Changing a nanobody against a Mucilaginibacter heme oxygenase-like protein

Target sequence: MLAEQLKHDTLESHQALEKILITKIRAIRSTNDYINLLQLFYTYFGGLEKQMSTMLVSDILPDYHDRRKAASLAEDITALGATPAELAATGSLPVLGSVPAALGALYVIEGSTLGGQVISRMIAGQLTLPEQLGLSFFTGYGAETQPMWQKFKNSINGLALTPEEALAMIDAARETFVKFKKWMDSHG

Starting nanobody, numbered sequentially rather than by an antibody scheme: EVQLVESGGGLVQAGDSLRLSCTASGRTSSIGAMAWFRQAPGKEREFVSVIRFLLGGTDYADSVRGRFSISADSAKNTVYLQMNSLKPEDTAVYYCAVSGYFLAGSVYEPDDYVHWGQGTQVTVSS

Computed backbone of the complex, before any changes:
């Protein structure tokens, strides 16, 4: 129910982000190009994660600590010989003022594990990376990607949210897509 | 918003061919993939075939591979399902669906799709 509403209400903003992301990925011709993409993800998702770190997300989502974190982007960047950049400033990010809003941003982050499967294959096809270095974030949960995504949706659908809380979640998810697109448009 | 209209269903005999059409209207630039699903009486909706537009490629359920062929006419925003060597077990309501996701990691489940047509009945008599 709520996960389906999230899907419907964020479709347009999700698609807008995907179009610019595909364009950037198809333009990758070197390891440096790929590092730049990793930095865009790291600085944005890391900034969201920093906001979430001061919240009690695990009280509502017990497996939060098992979920993929921005640290794997930092590890990928480092493995490719670069230094992780500064996290995005709060003005560039949605403001996650409640745990429902944080779960909205997490919907975007967790949903990207599905797109990550496609992204990792595109990168592997466009570059020859030593021993597949730098692909751990986009590989994500590997074979567990669908189970982890279904488990996340089940958790969302099991929440007893007020209409105001559900709206806050949906608004945060949509804003996360919109501002990520803006982040990618203005950087790179 | 995207609206989907299926056509081409009907009653045919085993071994016959049939061609289904699905025409999309509205915000068609929002379509990442189009698929056919089918639902036999008393059964769950099941995947039949998919075509991806931006990333490219087609795929089929094992039960129809080699007999069914999916194609598109992007100028008409239309997807076709050519169904050859039809069997009584192909009897179902056939639904067209669109995924809005261009980077969809999965396209095989009903939950992967956002908009659905009303369906067209295909009946294959023995």
């Amino acid at each position: 129910m709520l996960a389906e509403q999230l899907k419907h209400d964020t479709l347009e903003s999700h698609q807008a982000l995907e179009k610019i992301l595909i364009t950037k990925i198809r333009a990758i011709r070197s390891t440096n190009d790929y590092i730049n993409l990793l930095q865009l993800f790291y600085t944005y998702f890391g900034g969201l994660e920093k906001q979430m770190s001061t919240m009690l997300v695990s009280d509502i989502l017990p497996d939060y600590h098992d979920r993929r974190k921005a640290a794997s982007l930092a590890e990928d960047i480092t493995a490719l010989g670069a230094t992780p950049a500064e996290l995005a400033a709060t003005g560039s990010l949605p403001v996650l003022g409640s745990v429902p809003a944080a779960l909205g941003a997490l919907y975007v982050i967790e949903g990207s594990t599905l797109g990550g499967q496609v992204i990792s294959r595109m990168i592997a096809g466009q570059l020859t990376l030593p021993e597949q270095l730098g692909l751990s974030f986009f590989t994500g949960y590997g074979a567990e990607t669908q189970p982890m995504w279904q488990k996340f949706k089940n958790s969302i659908n099991g929440l007893a949210l007020t209409p105001e809380e559900a709206l806050a979640m949906i608004d945060a998810a949509r804003e996360t897509f919109v501002k990520f697109k803006k982040w990618m448009d203005s950087h790179g | 918003e995207v609206q989907l209209v299926e056509s081409g269903g009907g009653l045919v005999q085993a071994g016959d061919s049939l061609r289904l059409s699905c025409t999309a209207s509205g915000r068609t630039s929002s379509i990442g993939a189009m698929a056919w699903f089918r639902q036999a009486p008393g059964k769950e909706r099941e995947f039949v075939s998919v075509i991806r537009f931006l990333l490219g490629g087609t795929d089929y359920a094992d039960s129809v591979r080699g007999r069914f062929s999916i194609s598109a006419d992007s100028a008409k925003n239309t997807v076709y399902l050519q169904m050859n060597s039809l069997k009584p077990e192909d009897t179902a309501v056939y639904y067209c669906a669109v995924s809005g996701y261009f980077l969809a990691g999965s396209v095989y489940e009903p939950d992967d799709y956002v908009h659905w047509g009303q369906g067209t009945q295909v009946t294959v008599s023995s």

All structures and binding changes described here were predicted by a computational model, and none was measured.

1. The starting nanobody served as the current lead, and the first candidate introduced p.Ser29Lys into its CDR1, where the serine grazed target Lys19. Per the model, the change probably left recognition of the target intact. Lys29 found no steady partner, and binder Asp111 lost its backbone hydrogen bond to target Lys7. Position 29 seemed too peripheral to matter much, and the serine stayed.

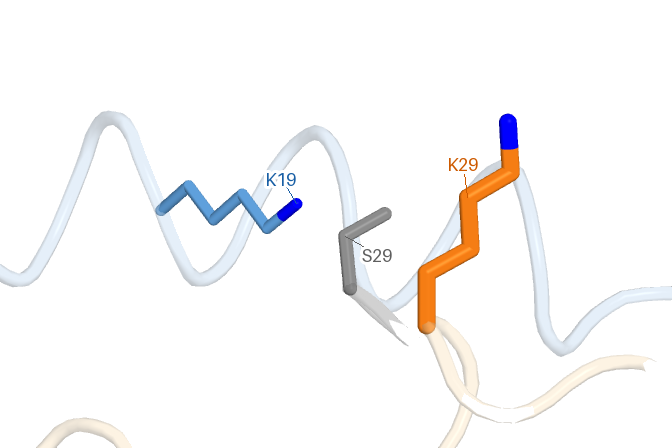
The p.Ser29Lys change near target Lys19, with the old side chain gray, the new one orange and target residues blue. Here and below, any dashes link polar atoms that lie close in one sampled model; the discussion ignores those that don't recur across predictions.

2. In CDR3, p.Asp111Gln replaced an aspartate that lay near the like-charged target Glu4 and formed a backbone hydrogen bond to target Lys7. With glutamine included, the binder was predicted to underperform the current lead. The model could not place it confidently on the target, so the cause remained unclear. Removing an apparent charge repulsion had not been enough, and Asp111 was kept.

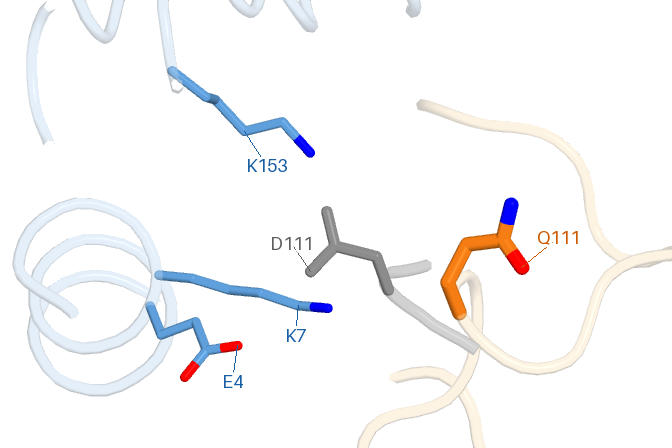
The p.Asp111Gln change with target Glu4, Lys7 and Lys153.

3. The pair p.Tyr101Leu/p.Leu103Arg altered CDR3. Tyr101 packed against target Lys7, Leu11 and His14, while Leu103 lay against target Glu18, Leu21, Ile22, Val118 and Ile119 and hydrogen-bonded to Glu18 through its backbone. In this binder, the pair reduced predicted binding and was dropped. No reliable pose emerged. Burying a charged arginine among mostly aliphatic residues would plausibly be costly, but the effects of the two changes could not be separated.

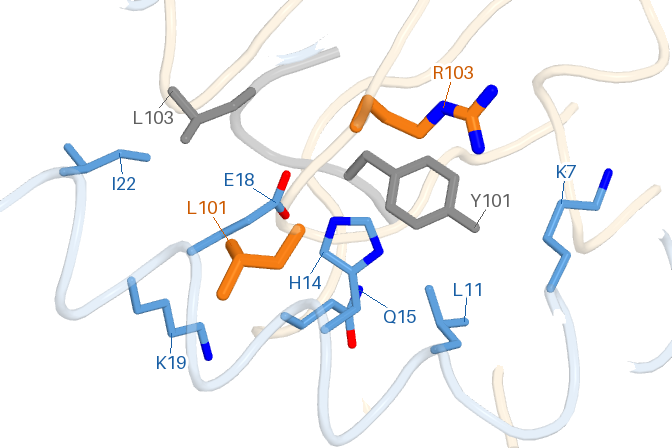
The p.Tyr101Leu/p.Leu103Arg variant laid onto the earlier design's pose, with target Lys7, Leu11, His14, Glu18 and Ile22.

4. The change p.Leu103Val shortened the same leucine, which reached target Leu21, Ile22, Val118 and Ile119. With valine adopted, the binder was expected to hold the target more loosely. Its placement was uncertain. Valine is hydrophobic too, but it branches closer to the backbone and may have been unable to fill the site. Leucine remained.

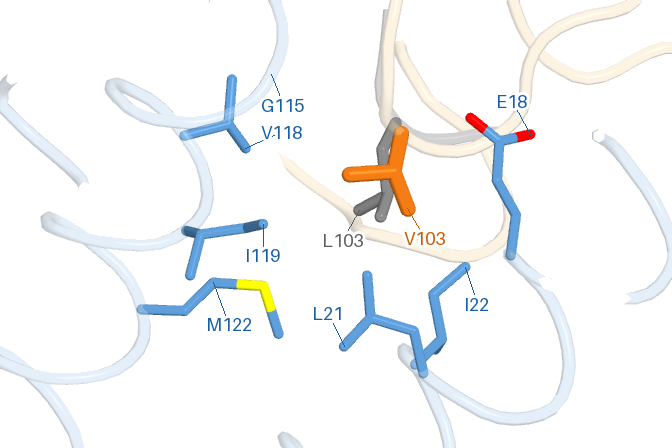
The p.Leu103Val change among target Glu18, Leu21, Ile22, Val118 and Ile119.

5. Further along CDR3, p.Gly105Val added a side chain where glycine just brushed target Leu114 and Val118. With the current lead as the baseline, it lowered computed affinity and was set aside. The model settled on no convincing complex. Glycine may have been needed for a close approach to the target helix, or for a loop conformation that valine adopts poorly.

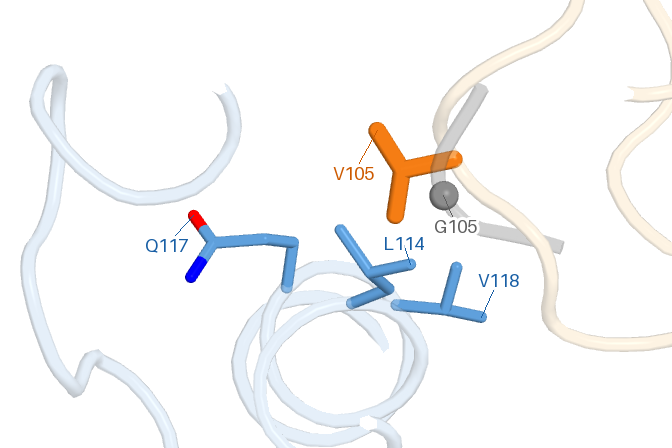
The p.Gly105Val change beside target Leu114, Gln117 and Val118.

6. In CDR2, p.Gly57Ile replaced a glycine with no consistent target contact. Where this change was made, predicted affinity climbed, and the candidate became the current lead. Ile57 only grazed target Val118, but binder Leu55 gained a backbone hydrogen bond to target Arg26, while the bond from binder Asp111 to target Lys7 disappeared. The benefit may have been indirect, with the branched residue settling CDR2 into a more useful shape.

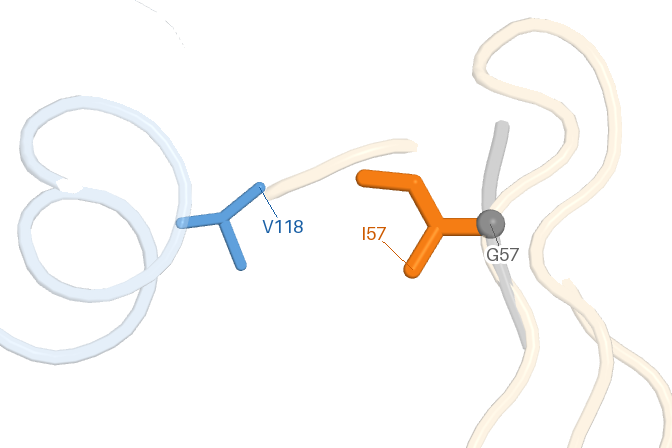
The p.Gly57Ile change near target Val118, with the old binder laid onto the new pose.

7. Next, p.Leu103Met exchanged the CDR3 leucine that packed against target Glu18, Leu21, Ile22, Val118 and Ile119. Per the model, it probably impaired recognition of the target, so leucine was retained. Methionine kept the backbone hydrogen bond and the aliphatic partners but no longer packed against Glu18. Together with the valine result, this suggested that the site favored leucine's particular shape as well as its hydrophobicity.

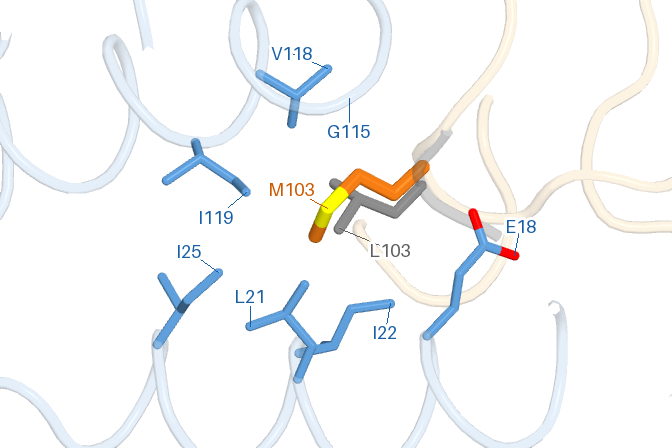
The p.Leu103Met change among target Glu18, Leu21, Ile22, Val118 and Ile119.

8. The change p.Gly105Arg put a long, charged side chain on the CDR3 glycine, which now lightly touched target Leu114 and Gly115. As long as arginine was included, the binder was predicted to fall far short of the current lead. No dependable pose was found. Two chemically different replacements had now fared poorly, pointing to limited space or a backbone requirement, and Gly105 stayed.

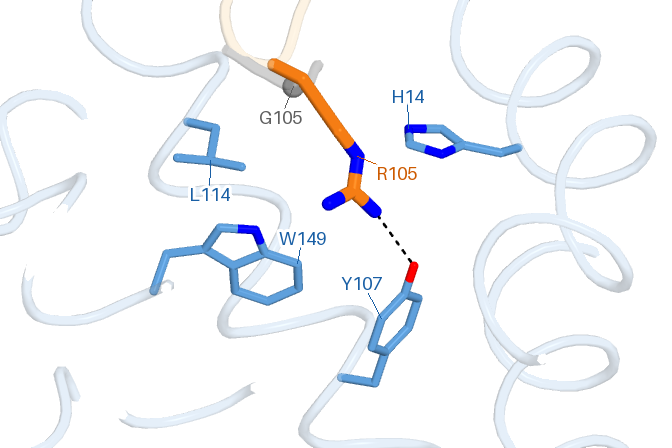
The p.Gly105Arg change with target His14, Tyr107, Leu114 and Trp149.

9. At the next CDR3 position, p.Ser106Leu replaced a serine that hydrogen-bonded to target Gln146. In this binder, the change boosted predicted binding and was carried forward. Leu106 packed against target Leu114 and Gln146. An exposed hydrogen bond competes with water and often contributes little, so covering nonpolar surface probably outweighed its loss.

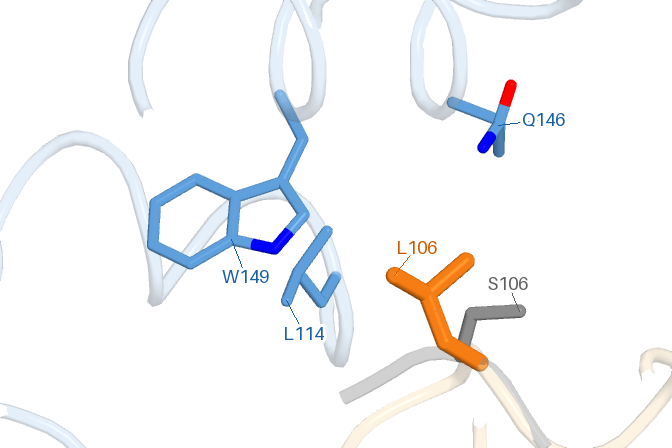
The p.Ser106Leu change beside target Leu114, Gln146 and Trp149.

10. The pair p.Leu55Ile/p.Glu109Leu spanned two loops. In CDR2, Leu55 packed against target Ile22 and Met122 and made a backbone hydrogen bond to target Arg26, whereas Glu109 in CDR3 had no steady partner. Once both changes were adopted, the modelled binder held the target more tightly and became the current lead. Ile55 kept Ile22 and Met122 and packed against Arg26 in place of the hydrogen bond, while Leu109 reached target Gln146. Binder Phe102 picked up packing on target Ile22, and binder Leu103 lost target Val118. Broader nonpolar contact was a plausible explanation, though neither change could be credited alone.

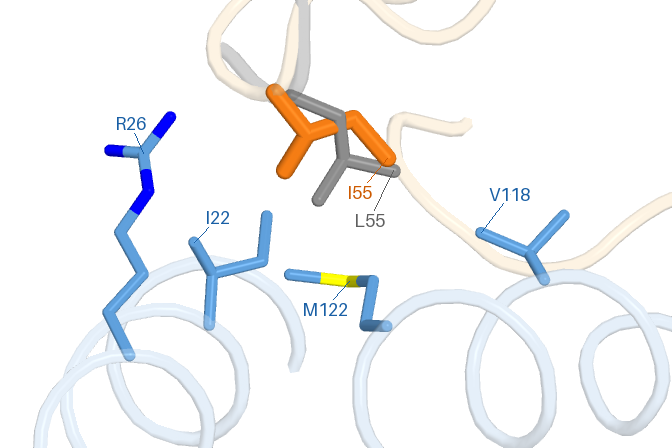
The p.Leu55Ile change among target Ile22, Arg26, Val118 and Met122.

11. In CDR3, p.Leu103Ala/p.Leu109Tyr replaced one leucine resting on target Glu18, Leu21, Ile22 and Ile119 and another resting on target Gln146. Relative to the current lead, the pair sharply lowered predicted affinity and was discarded. The complex could not be modelled with confidence. Alanine would probably leave the hydrophobic site underfilled, as valine may have done, but the tyrosine could also have contributed.

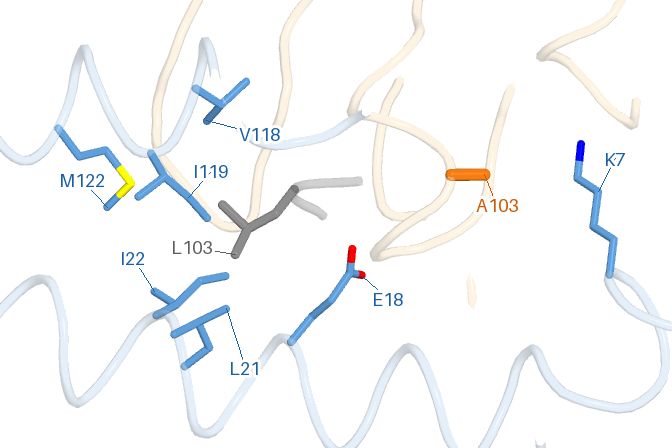
The p.Leu103Ala change laid onto the earlier design's pose, with target Glu18, Leu21, Ile22 and Ile119.

12. The change p.Tyr108Leu replaced a CDR3 tyrosine that made no lasting target contact. With it, computed affinity was about preserved, and the current lead stood. Leu108 brushed target Gln146. Elsewhere, binder Asp112 gained a salt bridge to target Lys153 and binder Leu103 regained target Val118, but binder Arg52 approached the like-charged target Arg121. Binder Tyr101 and Ala104 lost their packing and backbone hydrogen bond, respectively, with target Glu18, and Leu103 left target Leu21. These shifts may have roughly cancelled.

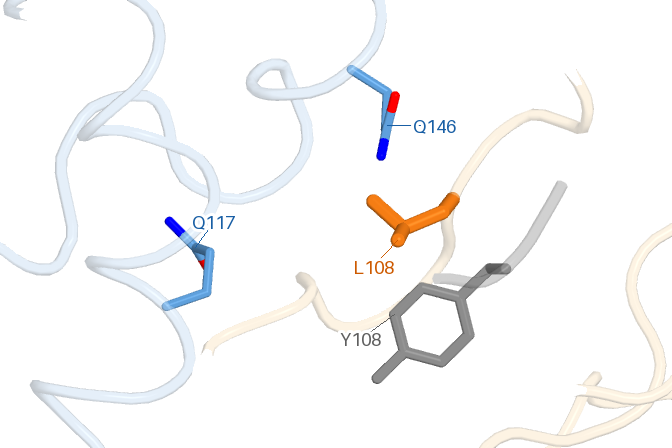
The p.Tyr108Leu change near target Gln117 and Gln146.

13. In CDR1, p.Arg27Asn removed a positive charge from a position with no steady target contact. Per the model, it probably weakened recognition of the target, and Arg27 was kept. Asn27 likewise found no partner, and binder Leu103 regained packing on target Val118, so the contacts did not explain the decline.

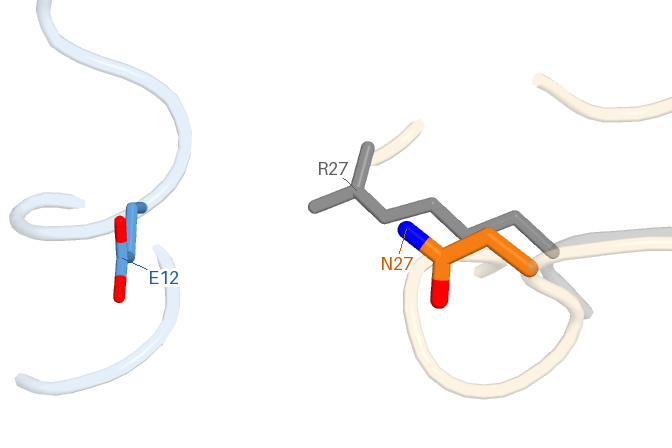
The p.Arg27Asn change with target Glu12.

14. The pair p.Tyr101Lys/p.Phe102Asn replaced adjacent aromatic residues in CDR3. Tyr101 packed against target Lys7, Leu11, His14 and Glu18. Phe102 lay across target Gln15, Glu18, Lys19 and Ile22, with a backbone hydrogen bond to Glu18. With both changes included, the binder was expected to underperform the current lead by a wide margin, and neither was kept. Its pose was unresolved. Rings can pack against the carbon portions of even polar side chains, and losing that cover may have been costly, though the two positions were not tested apart here.

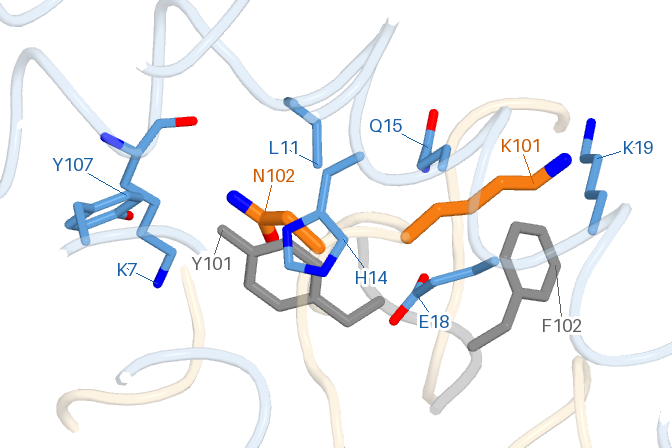
The p.Tyr101Lys/p.Phe102Asn variant laid onto the earlier design's pose, with target Lys7, Leu11, His14, Gln15, Glu18 and Lys19.

15. The change p.Leu103His placed a polar ring where the CDR3 leucine met target Glu18, Leu21, Ile22 and Ile119. In this binder, it greatly reduced predicted binding, and leucine again remained. The model gave no trustworthy placement. Histidine's flat shape and hydrogen-bonding nitrogens were probably a poor match for a site that seemed to prefer a branched aliphatic group.

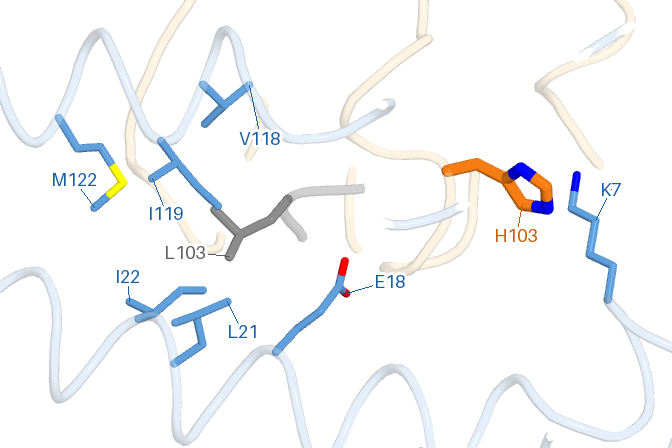
The p.Leu103His variant laid onto the earlier design's pose, with target Glu18, Leu21, Ile22, Val118 and Ile119.

16. The change p.Tyr101Ser removed the CDR3 ring lying against target Lys7, Leu11, His14 and Glu18. Once serine was adopted, the binder was predicted to bind more tightly, making it the current lead. Ser101 hydrogen-bonded to target Glu18. Binder Leu103 gained target Val118 but lost Leu21 and its backbone bond to Glu18, and binder Phe102 lost target Ile22. Binder Asp112 formed a salt bridge with target Lys153, while binder Arg52 neared the like-charged target Arg121. A small hydroxyl may have suited the carboxylate of Glu18 and let the loop reseat. The ring thus appeared dispensable, which cast more suspicion on the changes at 102 and 103 in the earlier pairs involving Tyr101.

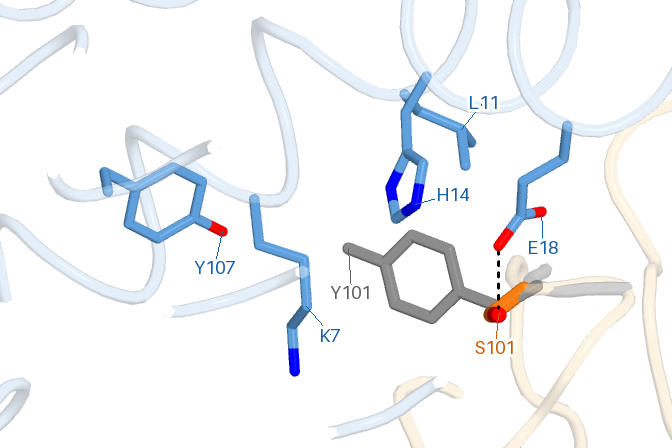
The p.Tyr101Ser change with target Lys7, Leu11, His14 and Glu18.

17. In CDR3, p.Asp112Glu lengthened the acidic side chain that formed a salt bridge with target Lys153. With the current lead as the baseline, it raised predicted affinity and was kept. Glu112 made a backbone hydrogen bond to target Lys7, and the salt bridge was no longer seen. The extra methylene may have shifted this end of the loop, although that exchange of contacts did not clearly account for the gain.

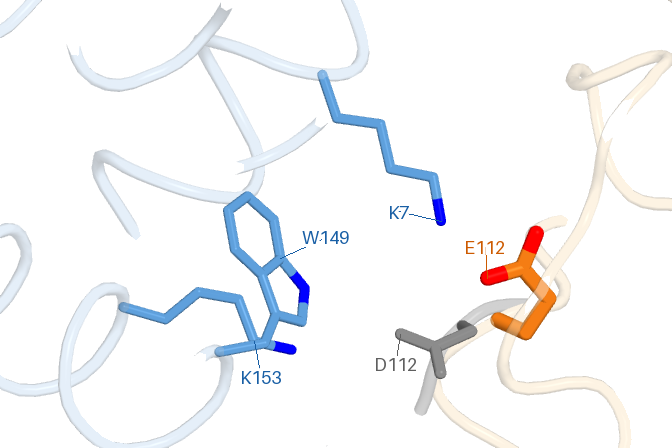
The p.Asp112Glu change with target Lys7, Trp149 and Lys153.

The best design overall carried p.Leu55Ile/p.Gly57Ile/p.Tyr101Ser/p.Ser106Leu/p.Glu109Leu/p.Asp112Glu. It was predicted to bind far better than the starting nanobody, with a confidently modelled interface.

Final sequence: EVQLVESGGGLVQAGDSLRLSCTASGRTSSIGAMAWFRQAPGKEREFVSVIRFLIGITDYADSVRGRFSISADSAKNTVYLQMNSLKPEDTAVYYCAVSGSFLAGLVYLPDEYVHWGQGTQVTVSS

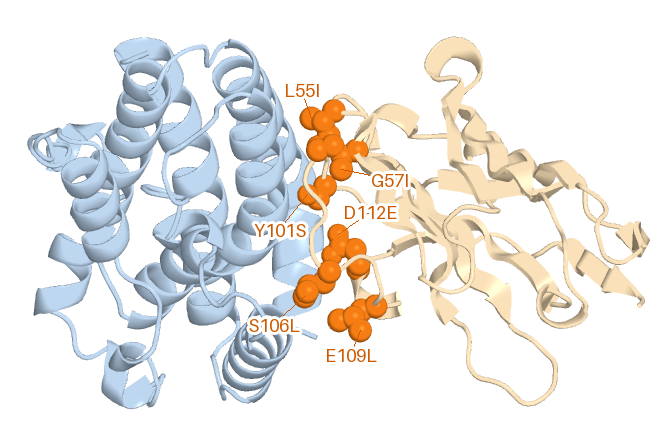
The whole final complex, with the target pale blue, the binder pale orange and the side chains that differ from the start as orange spheres.

The predictions favored a binder that covered this helical surface with well-fitted nonpolar side chains, chiefly from CDR3. At the center, binder Leu103 packed against target Glu18, Ile22, Val118 and Ile119, and no replacement tried matched it. Beside it, Phe102 spread across target Gln15, Glu18, Lys19 and Ile22, although its ring was never tested alone. Aliphatic residues extended the contact, with binder Ile55 on target Ile22 and Met122, Leu106 on target Leu114, Gln146 and Trp149, and Leu109 on Gln146. Isoleucine was also preferred to glycine at binder position 57, despite little direct contact.

Polar contacts surrounded this core. Binder position 101 favored a small hydroxyl directed at target Glu18, and Asp59 paired with target Arg121, near where binder Arg52 packed on target Val118. Backbone hydrogen bonds linked binder Ser30 and Gly100 to target Gln15, Phe102 to Glu18, Leu54 to Arg26, and the acidic Asp111 and Glu112 to Lys7. The predictions argued against shorter, unbranched or polar replacements for binder Leu103, added bulk at Gly105, swapping both rings at 101 and 102 for lysine and asparagine, and neutralizing Asp111 with glutamine or Arg27 with asparagine.